Substitutions in a minibinder against a bacterial DUF4145 domain-containing protein

Target sequence: MTNTLSDLRALLPQVNNPETRAFIGEAISCAEADLLRAAVVLSWVGAVNLLYDYVFNNRLADFNREAQRRNAKWKPAAITDDLVRMKEHDFLDVIEAISVIGKNVKQELQNNCLNLRNACGHPNSLKIGANRVAAHLESLLLNVYSQF

Starting binder sequence: MSSAEREAVRLLKSIADAFARLLKRRFRALLRAGDSRGVRRLLRTYERLFRRFFRSERRFVESPYVKRVIRSEERRMRRLIRRLRRRARRRASS

The two are predicted to dock like this:
Amino acid sequence: MTNTLSDLRALLPQVNNPETRAFIGEAISCAEADLLRAAVVLSWVGAVNLLYDYVFNNRLADFNREAQRRNAKWKPAAITDDLVRMKEHDFLDVIEAISVIGKNVKQELQNNCLNLRNACGHPNSLKIGANRVAAHLESLLLNVYSQF
Amino acid sequence: MSSAEREAVRLLKSIADAFARLLKRRFRALLRAGDSRGVRRLLRTYERLFRRFFRSERRFVESPYVKRVIRSEERRMRRLIRRLRRRARRRASS
């Protein structure tokens, strides 16, 4: 598993937007500097931001309809920041239900990426190694950063 | 302040510092390239990113002390954006 992070940098050209590419590139740089928890959180924040922007710009009515079907008290999101009201796990359920992402991508994002992000964003005794961080970054690059 | 609270603050500041470093690096690169539209887009993007990130962090954290630090860090990042906007405007009017 040597040079795992250099293999990740080879995926960067698949990210079309230059500022998005720089953002995920910085998350890789954090991992290279052994700032593993920061790399996980930074990369997750960027990925969810891409999904929020996509949903707001392209699927907002569908999102609000499905969110309200799941929770009758959901106030329709009218600005991008309204999407942050929903827990990220539930957000992924909704966007899968309206076919923004497929079921297998949702499962990867929820069970692996979000699970690791939650472990990294709060104090705990869990040791987190570079290989698991590299897998997290790869999943986000292939399934979110290169697709949205 | 407990040991858990101290660690939460350290992690939060590390992440905020990573955001700030990236923003400053990209800002300088776009400013040197004379890309004033790119600078404006960058600053607006990071303003939204910071707002979303700090709002999310406040929801995860129950400690009133850590919540106060989150708000302080958000204010610091907003001040950074204001300073960079002023610098960009000064360059454009020269």
């Amino acid at each position: 598993m040597t040079n795992t992070l250099s293999d990740l940098r080879a995926l960067l050209p698949q990210v079309n937007n230059p500022e998005t590419r720089a953002f995920i590139g910085e998350a890789i740089s954090c991992a290279e500097a052994d700032l593993l928890r920061a790399a996980v959180v930074l990369s997750w924040v960027g990925a969810v931001n891409l999904l929020y922007d996509y949903v707001f710009n392209n699927r907002l009515a569908d999102f609000n309809r499905e969110a309200q079907r799941r929770n009758a008290k959901w106030k329709p999101a009218a600005i991008t920041d309204d999407l942050v009201r929903m827990k990220e796990h539930d957000f992924l359920d909704v966007i899968e239900a309206i076919s923004v992402i497929g079921k297998n991508v949702k499962q990867e994002l929820q069970n692996n990426c979000l699970n690791l992000r939650n472990a990294c964003g709060h104090p705990n005794s869990l040791k987190i190694g570079a290989n698991r961080v590299a897998a997290h970054l790869e999943s986000l690059l292939l399934n979110v950063y290169s697709q949205f | 302040m407990s040991s858990a609270e101290r660690e939460a603050v350290r992690l939060l500041k590390s992440i905020a510092d990573a955001f700030a470093r990236l923003l400053k690096r990209r800002f300088r690169a776009l400013l040197r390239a004379g890309d004033s539209r790119g600078v404006r887009r960058l600053l607006r993007t990071y303003e939204r990113l910071f707002r979303r990130f700090f709002r999310s962090e406040r929801r995860f954290v129950e400690s009133p002390y850590v919540k106060r630090v989150i708000r302080s860090e958000e204010r610091r990042m907003r001040r950074l954006i204001r300073r960079l906007r002023r610098r960009a405007r000064r360059r454009a009017s020269s």

Each effect reported here rests on a computed assessment of a predicted structure, and nothing was measured.

Mutant 1. Two binder residues were changed, arginine 26 to alanine in helix 1 and phenylalanine 60 to glutamine in helix 2. Arg26 had lain against the target's Ala22 and formed a salt bridge with its Glu19, while Phe60 had rested on target His122. Predicted affinity fell sharply, and the starting design remained the parent. Ala26 made no steady contact, Gln60 only grazed target Asn118 and His122, and binder Arg48 lost its salt bridge to target Asp53. Losing either the charge pair or the aromatic contact could have been responsible.

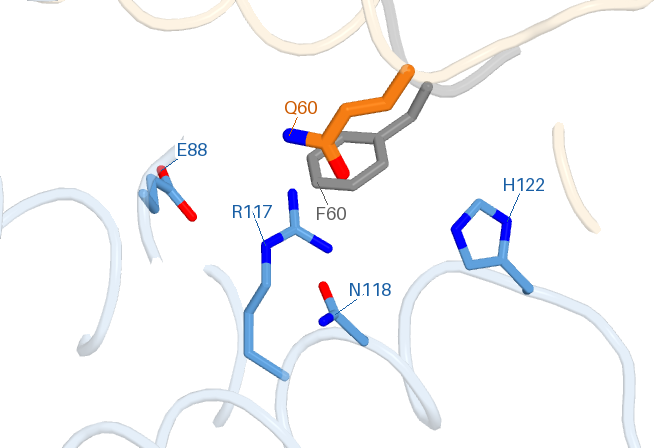
Phenylalanine 60 to glutamine near target Glu88, Arg117, Asn118 and His122, with the old side chain in gray, the new one in orange and the target's residues in blue. In every panel, a dashed line is a polar contact in that particular model; some don't hold up in repeat predictions, and the text doesn't count them.

Mutant 2. The substitution was arginine 55 to glutamate, at a helix 2 position that touched target Val84. It was predicted to weaken binding and was dropped. Glu55 still reached Val84, although helix 1 lost contacts with target Arg37 and Ala38 and gained one with Leu42. A negative charge may have been unfavorable so close to the target's Asp81.

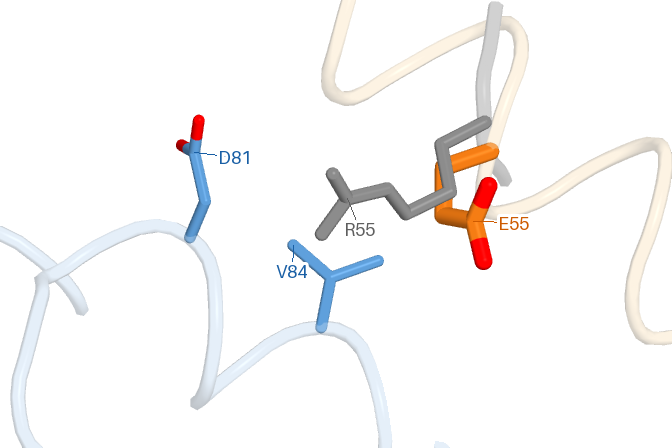
Arginine 55 to glutamate, with target Asp81 and Val84.

Mutant 3. In helix 2, arginine 52 was changed to isoleucine. The arginine had formed salt bridges with target Asp53 and Asp81, hydrogen-bonded to Asn49, and leaned on Tyr52 and Val84. Predicted affinity rose substantially, and this mutant became the parent. Ile52 nestled among target Val45, Val48, Asn49, Tyr52 and Val84. Binder Arg48 picked up the bonds to Asn49 and Asp81, and binder Arg55 gained a hydrogen bond to the Val84 backbone. This largely nonpolar pocket probably suited a branched hydrocarbon better than a charged group, especially with a neighbor able to satisfy the polar rim.

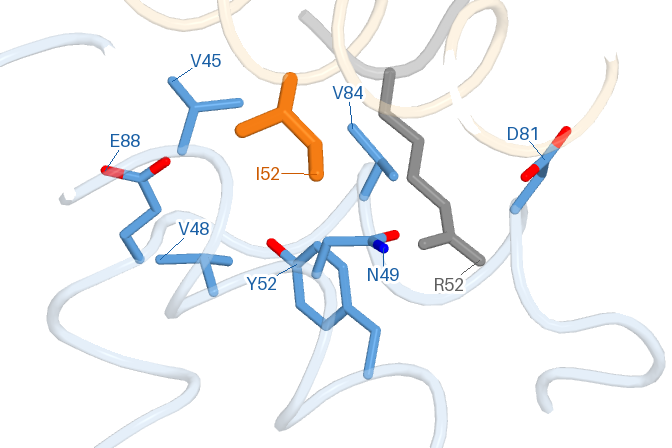
Arginine 52 to isoleucine among target Val45, Val48, Asn49, Tyr52, Asp81, Val84 and Glu88.

Mutant 4. This mutant combined isoleucine 52 to threonine with phenylalanine 53 to glutamine. In the parent, Ile52 filled the pocket around target Val48 and Tyr52, and Phe53 touched target Val41. The pair was predicted to weaken binding greatly, so the parent was kept. Thr52 retained only Val45 and a hydrogen bond to Asn49, while Gln53 lay against Val41 and Val45. Salt bridges from binder Arg48 to target Asp81 and from binder Glu57 to target Arg117 disappeared. Placing polar groups on a valine-rich surface was a likely cost, though this mutant could not separate the two substitutions.

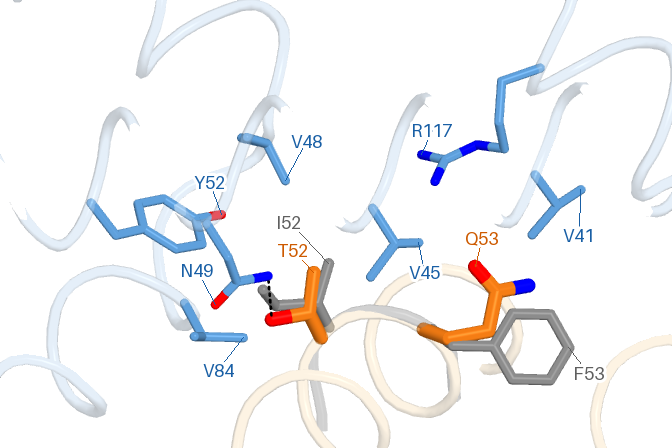
Isoleucine 52 to threonine and phenylalanine 53 to glutamine, with target Val41, Val45, Val48, Asn49, Tyr52, Val84 and Arg117.

Mutant 5. Binder arginine 55, which now touched target Val84 and Arg85 and hydrogen-bonded to the Val84 backbone, was changed to phenylalanine. Predicted affinity was essentially unchanged, and the substitution was not kept. Phe55 preserved only the contact with Val84. The hydrogen bond and positive charge thus seemed dispensable, suggesting that glutamate had suffered from its negative charge.

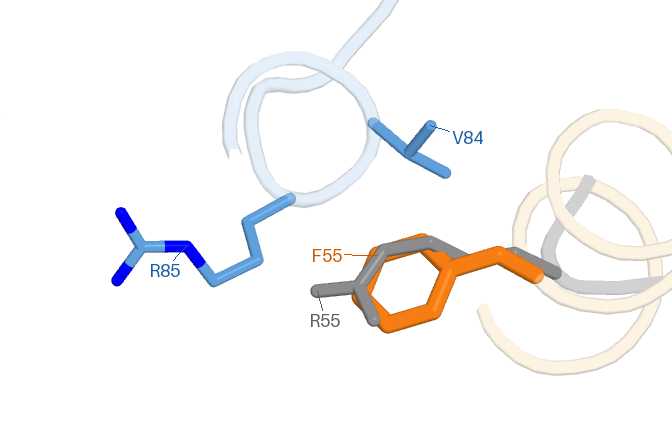
Arginine 55 to phenylalanine beside target Val84 and Arg85.

Mutant 6. The substitutions were phenylalanine 53 to arginine and glutamate 57 to aspartate, both in helix 2. Phe53 had met target Val41, and Glu57 had paired with target Arg117. A large fall in predicted affinity left the parent in place. Arg53 still touched Val41, but Asp57 had no steady partner, and helix 1 lost contacts with target Phe23, Ala38 and Gly121. Aspartate may have been too short to reach Arg117, and arginine may have been poorly suited to a nonpolar patch. Their shares of the loss were unresolved.

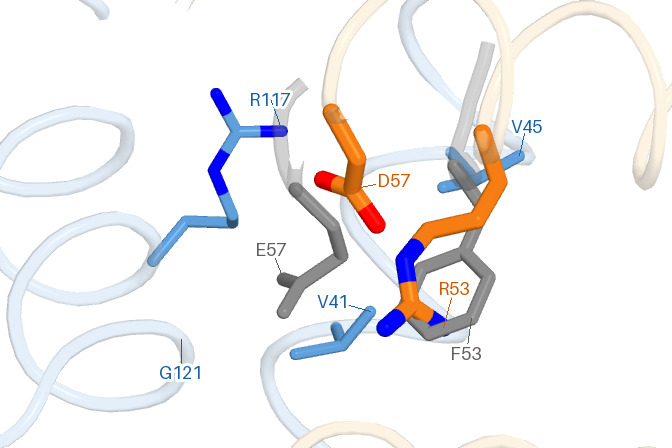
Phenylalanine 53 to arginine and glutamate 57 to aspartate, with target Val41, Val45, Arg117 and Gly121.

Mutant 7. Near the start of helix 1, glutamate 7 was changed to aspartate. The glutamate had rested against Pro123 in a target loop. Predicted binding stayed about level, and the parent was retained. Asp7 made the same contact, which apparently did not need the longer side chain.

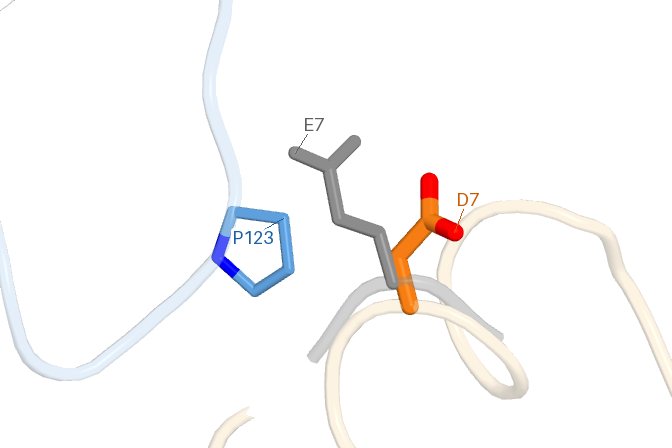
Glutamate 7 to aspartate next to target Pro123.

Mutant 8. Isoleucine 52 to threonine was made alone, replacing the binder side chain that touched target Val45, Val48, Asn49, Tyr52 and Val84. Predicted affinity fell steeply, and Ile52 was kept. Thr52 again reached only Val45 and hydrogen-bonded to Asn49, and the salt bridge from binder Arg48 to target Asp81 was again lost. Threonine is branched like isoleucine but smaller and more polar, so it probably left the pocket underfilled. This substitution was enough to produce a large loss like that of mutant 4, leaving the effect of Gln53 unknown.

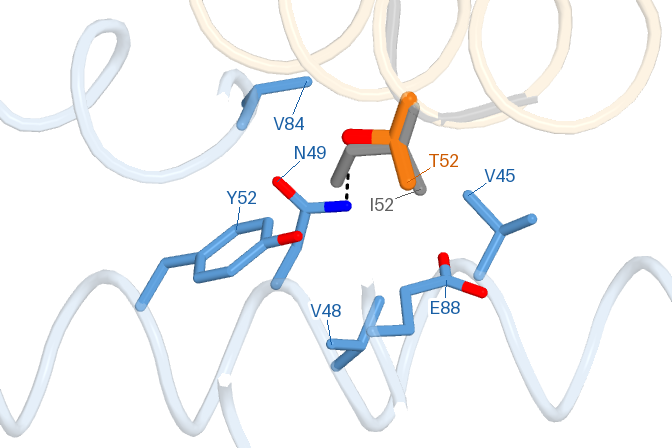
Isoleucine 52 to threonine among target Val45, Val48, Asn49, Tyr52, Val84 and Glu88.

Mutant 9. Leucine 42 to threonine was paired with threonine 45 to leucine in helix 2. Both old residues made only glancing contacts, Leu42 with target Glu19 and Thr45 with target Asn49. Together the substitutions were predicted to strengthen binding, and this mutant became the parent. Thr42 remained marginal, whereas Leu45 and binder Arg41 now lay against Glu19. Binder Phe53 gained target Val45, and binder Leu11 exchanged target Arg37 and Gly121 for Pro123, while binder Ile15 lost target Ala38. The larger leucine may have improved the fit at this edge, but neither substitution was tested alone.

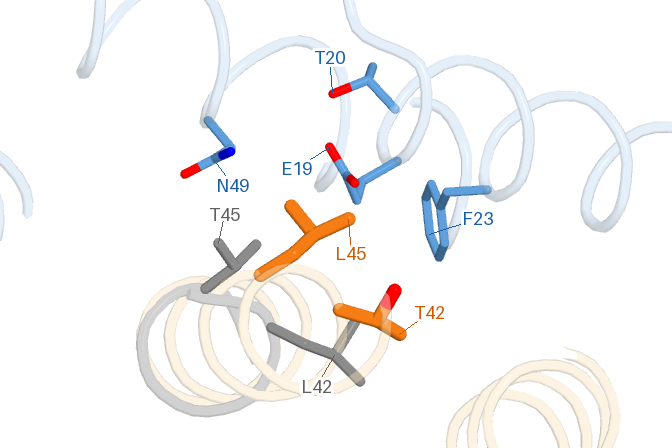
Threonine 45 to leucine and leucine 42 to threonine, with target Glu19, Thr20, Phe23 and Asn49.

Mutant 10. Binder tyrosine 46, whose ring met target Phe23, was changed to arginine. There was no appreciable change in predicted affinity, and the parent stood. Arg46 kept the Phe23 contact and formed a salt bridge with target Glu26, but binder Arg25 lost its own bridge to that residue. Contacts around target Glu19 also rearranged. The new charge pair probably just replaced an existing one.

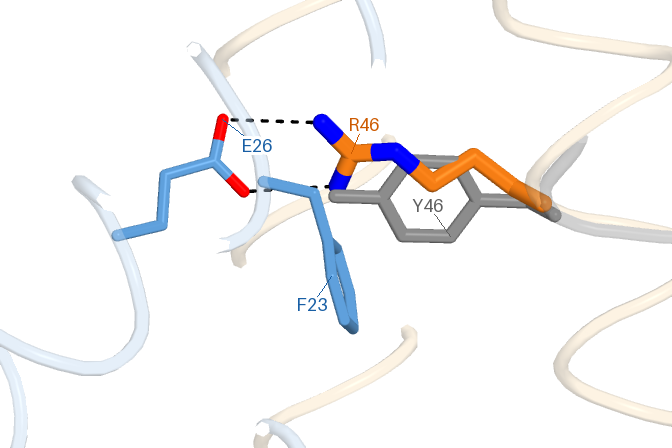
Tyrosine 46 to arginine, with target Phe23 and Glu26.

Mutant 11. This mutant carried phenylalanine 19 to isoleucine in helix 1 and glutamate 57 to threonine in helix 2. Phe19 had spanned target Phe23, Leu42 and Val45, and Glu57 had bonded to target Arg117 and His122. The combination was predicted to weaken binding severely and was discarded. Ile19 no longer reached Val45, Thr57 had no steady contact, and binder Leu11 slipped off target His122 and Pro123. A new hydrogen bond from binder Ser56 to Arg117 evidently did not compensate. Reduced nonpolar coverage, the missing salt bridge, or both could have explained the loss.

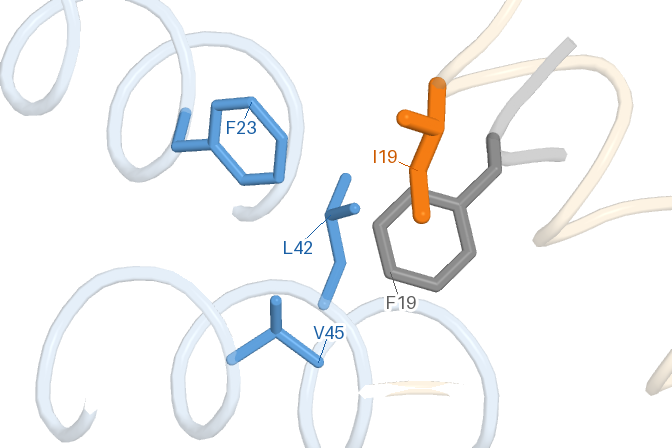
Phenylalanine 19 to isoleucine against target Phe23, Leu42 and Val45.

Mutant 12. The substitution was arginine 48 to lysine in helix 2. Arg48 had bridged target Asp53 and Asp81, hydrogen-bonded to Asn49 and touched Thr80. Predicted affinity held roughly steady, and the parent was unchanged. Lys48 kept the Asp53 salt bridge and lay against Asn49. A positive charge near Asp53 may have been sufficient without arginine's wider network.

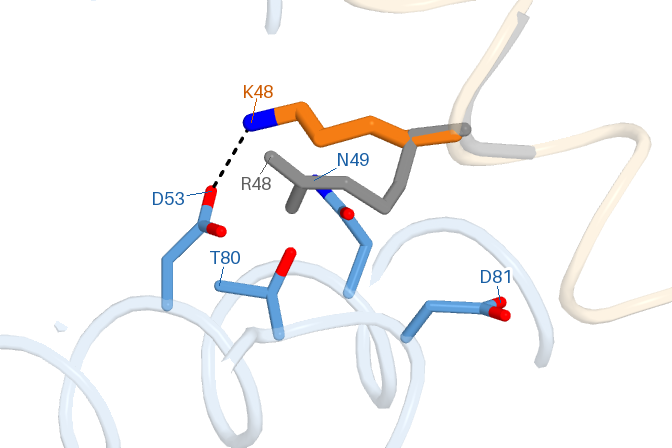
Arginine 48 to lysine, with target Asn49, Asp53, Thr80 and Asp81.

Mutant 13. In helix 1, alanine 18 was changed to valine. The alanine had only brushed target Ala38 and Leu42. The predicted effect on binding was negligible, so valine was not adopted. Val18 made firmer contact with Ala38, but the added nonpolar surface was perhaps too small to matter.

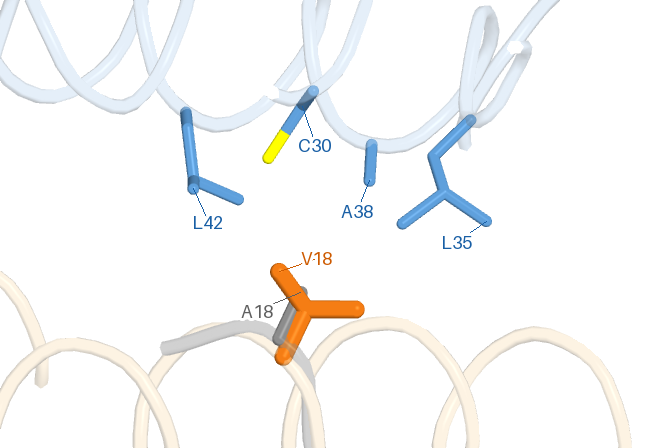
Alanine 18 to valine near target Cys30, Leu35, Ala38 and Leu42.

Mutant 14. Tyrosine 46 to arginine and arginine 48 to lysine were combined, replacing the binder's ring against target Phe23 and its link to target Asn49, Asp53, Thr80 and Asp81. Predicted affinity was about that of the parent, which was kept. Arg46 touched Phe23 and again took target Glu26 from binder Arg25, while Lys48 held only Asp53. The two substitutions appeared as neutral together as they had been apart.

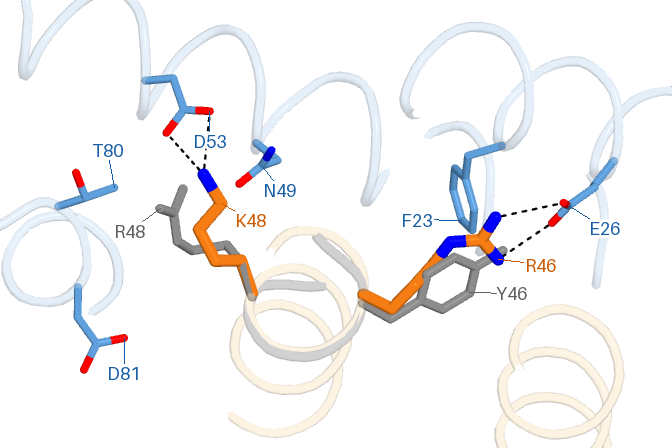
Arginine 48 to lysine and tyrosine 46 to arginine, with target Phe23, Glu26, Asn49, Asp53, Thr80 and Asp81.

Mutant 15. Binder tyrosine 46, still against target Phe23, was changed to phenylalanine. This left predicted binding much the same and was not carried forward. Phe46 preserved the contact, and binder Arg41 gained a salt bridge to target Glu19. The tyrosine hydroxyl seemed to contribute little.

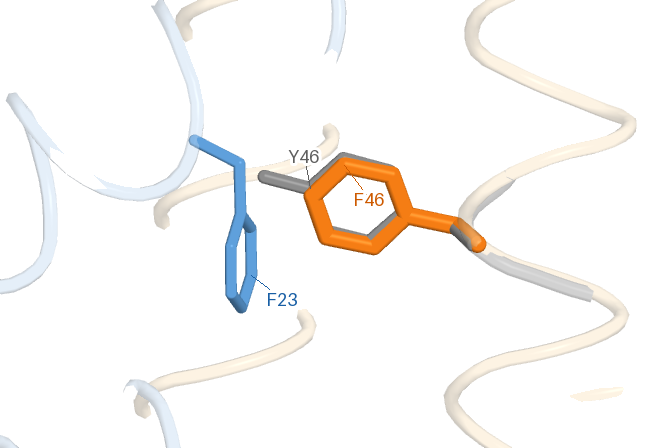
Tyrosine 46 to phenylalanine beside target Phe23.

The best design overall was mutant 9, which carried arginine 52 to isoleucine, leucine 42 to threonine and threonine 45 to leucine. Its interface was modelled with confidence, and its predicted affinity was far above that of the starting design.

Final binder sequence: MSSAEREAVRLLKSIADAFARLLKRRFRALLRAGDSRGVRRTLRLYERLFRIFFRSERRFVESPYVKRVIRSEERRMRRLIRRLRRRARRRASS

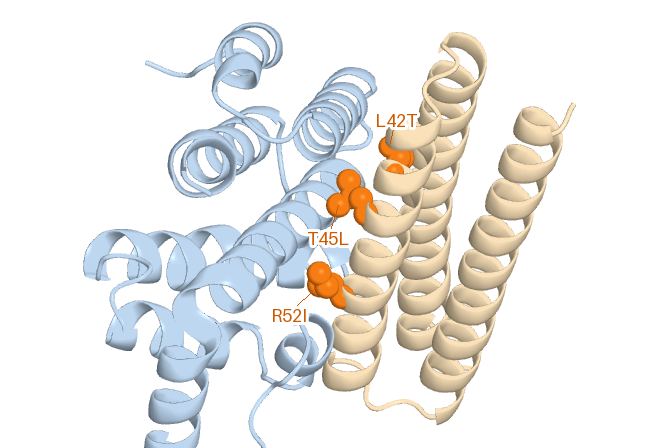
The final complex, with the target in pale blue, the binder in pale orange and the side chains that differ from the start as orange spheres.

The predictions most clearly favored a branched nonpolar side chain at binder position 52, filling the pocket formed by target Val45, Val48, Asn49, Tyr52 and Val84. Both arginine and threonine fared much worse there than isoleucine. Binder Leu45 against target Glu19 was favored in combination with Thr42.

The predictions also supported keeping binder Phe19 and Phe53 on the target's nonpolar surface of Phe23, Val41, Leu42 and Val45, Glu57 within reach of target Arg117, Phe60 against target His122, and Arg26 near target Glu19 and Ala22. That evidence was less direct, because each was changed only in a double mutant.

Binder position 48 accepted either arginine or lysine opposite target Asp53, position 46 accepted an aromatic ring or arginine against target Phe23, and positions 7 and 18 tolerated conservative substitutions. Position 55 accepted phenylalanine, but an acid there, near target Asp81, was disfavored. Overall, the predictions favored filling the nonpolar pocket and leaving charged groups at its rim, while a new salt bridge that displaced an existing one brought no gain.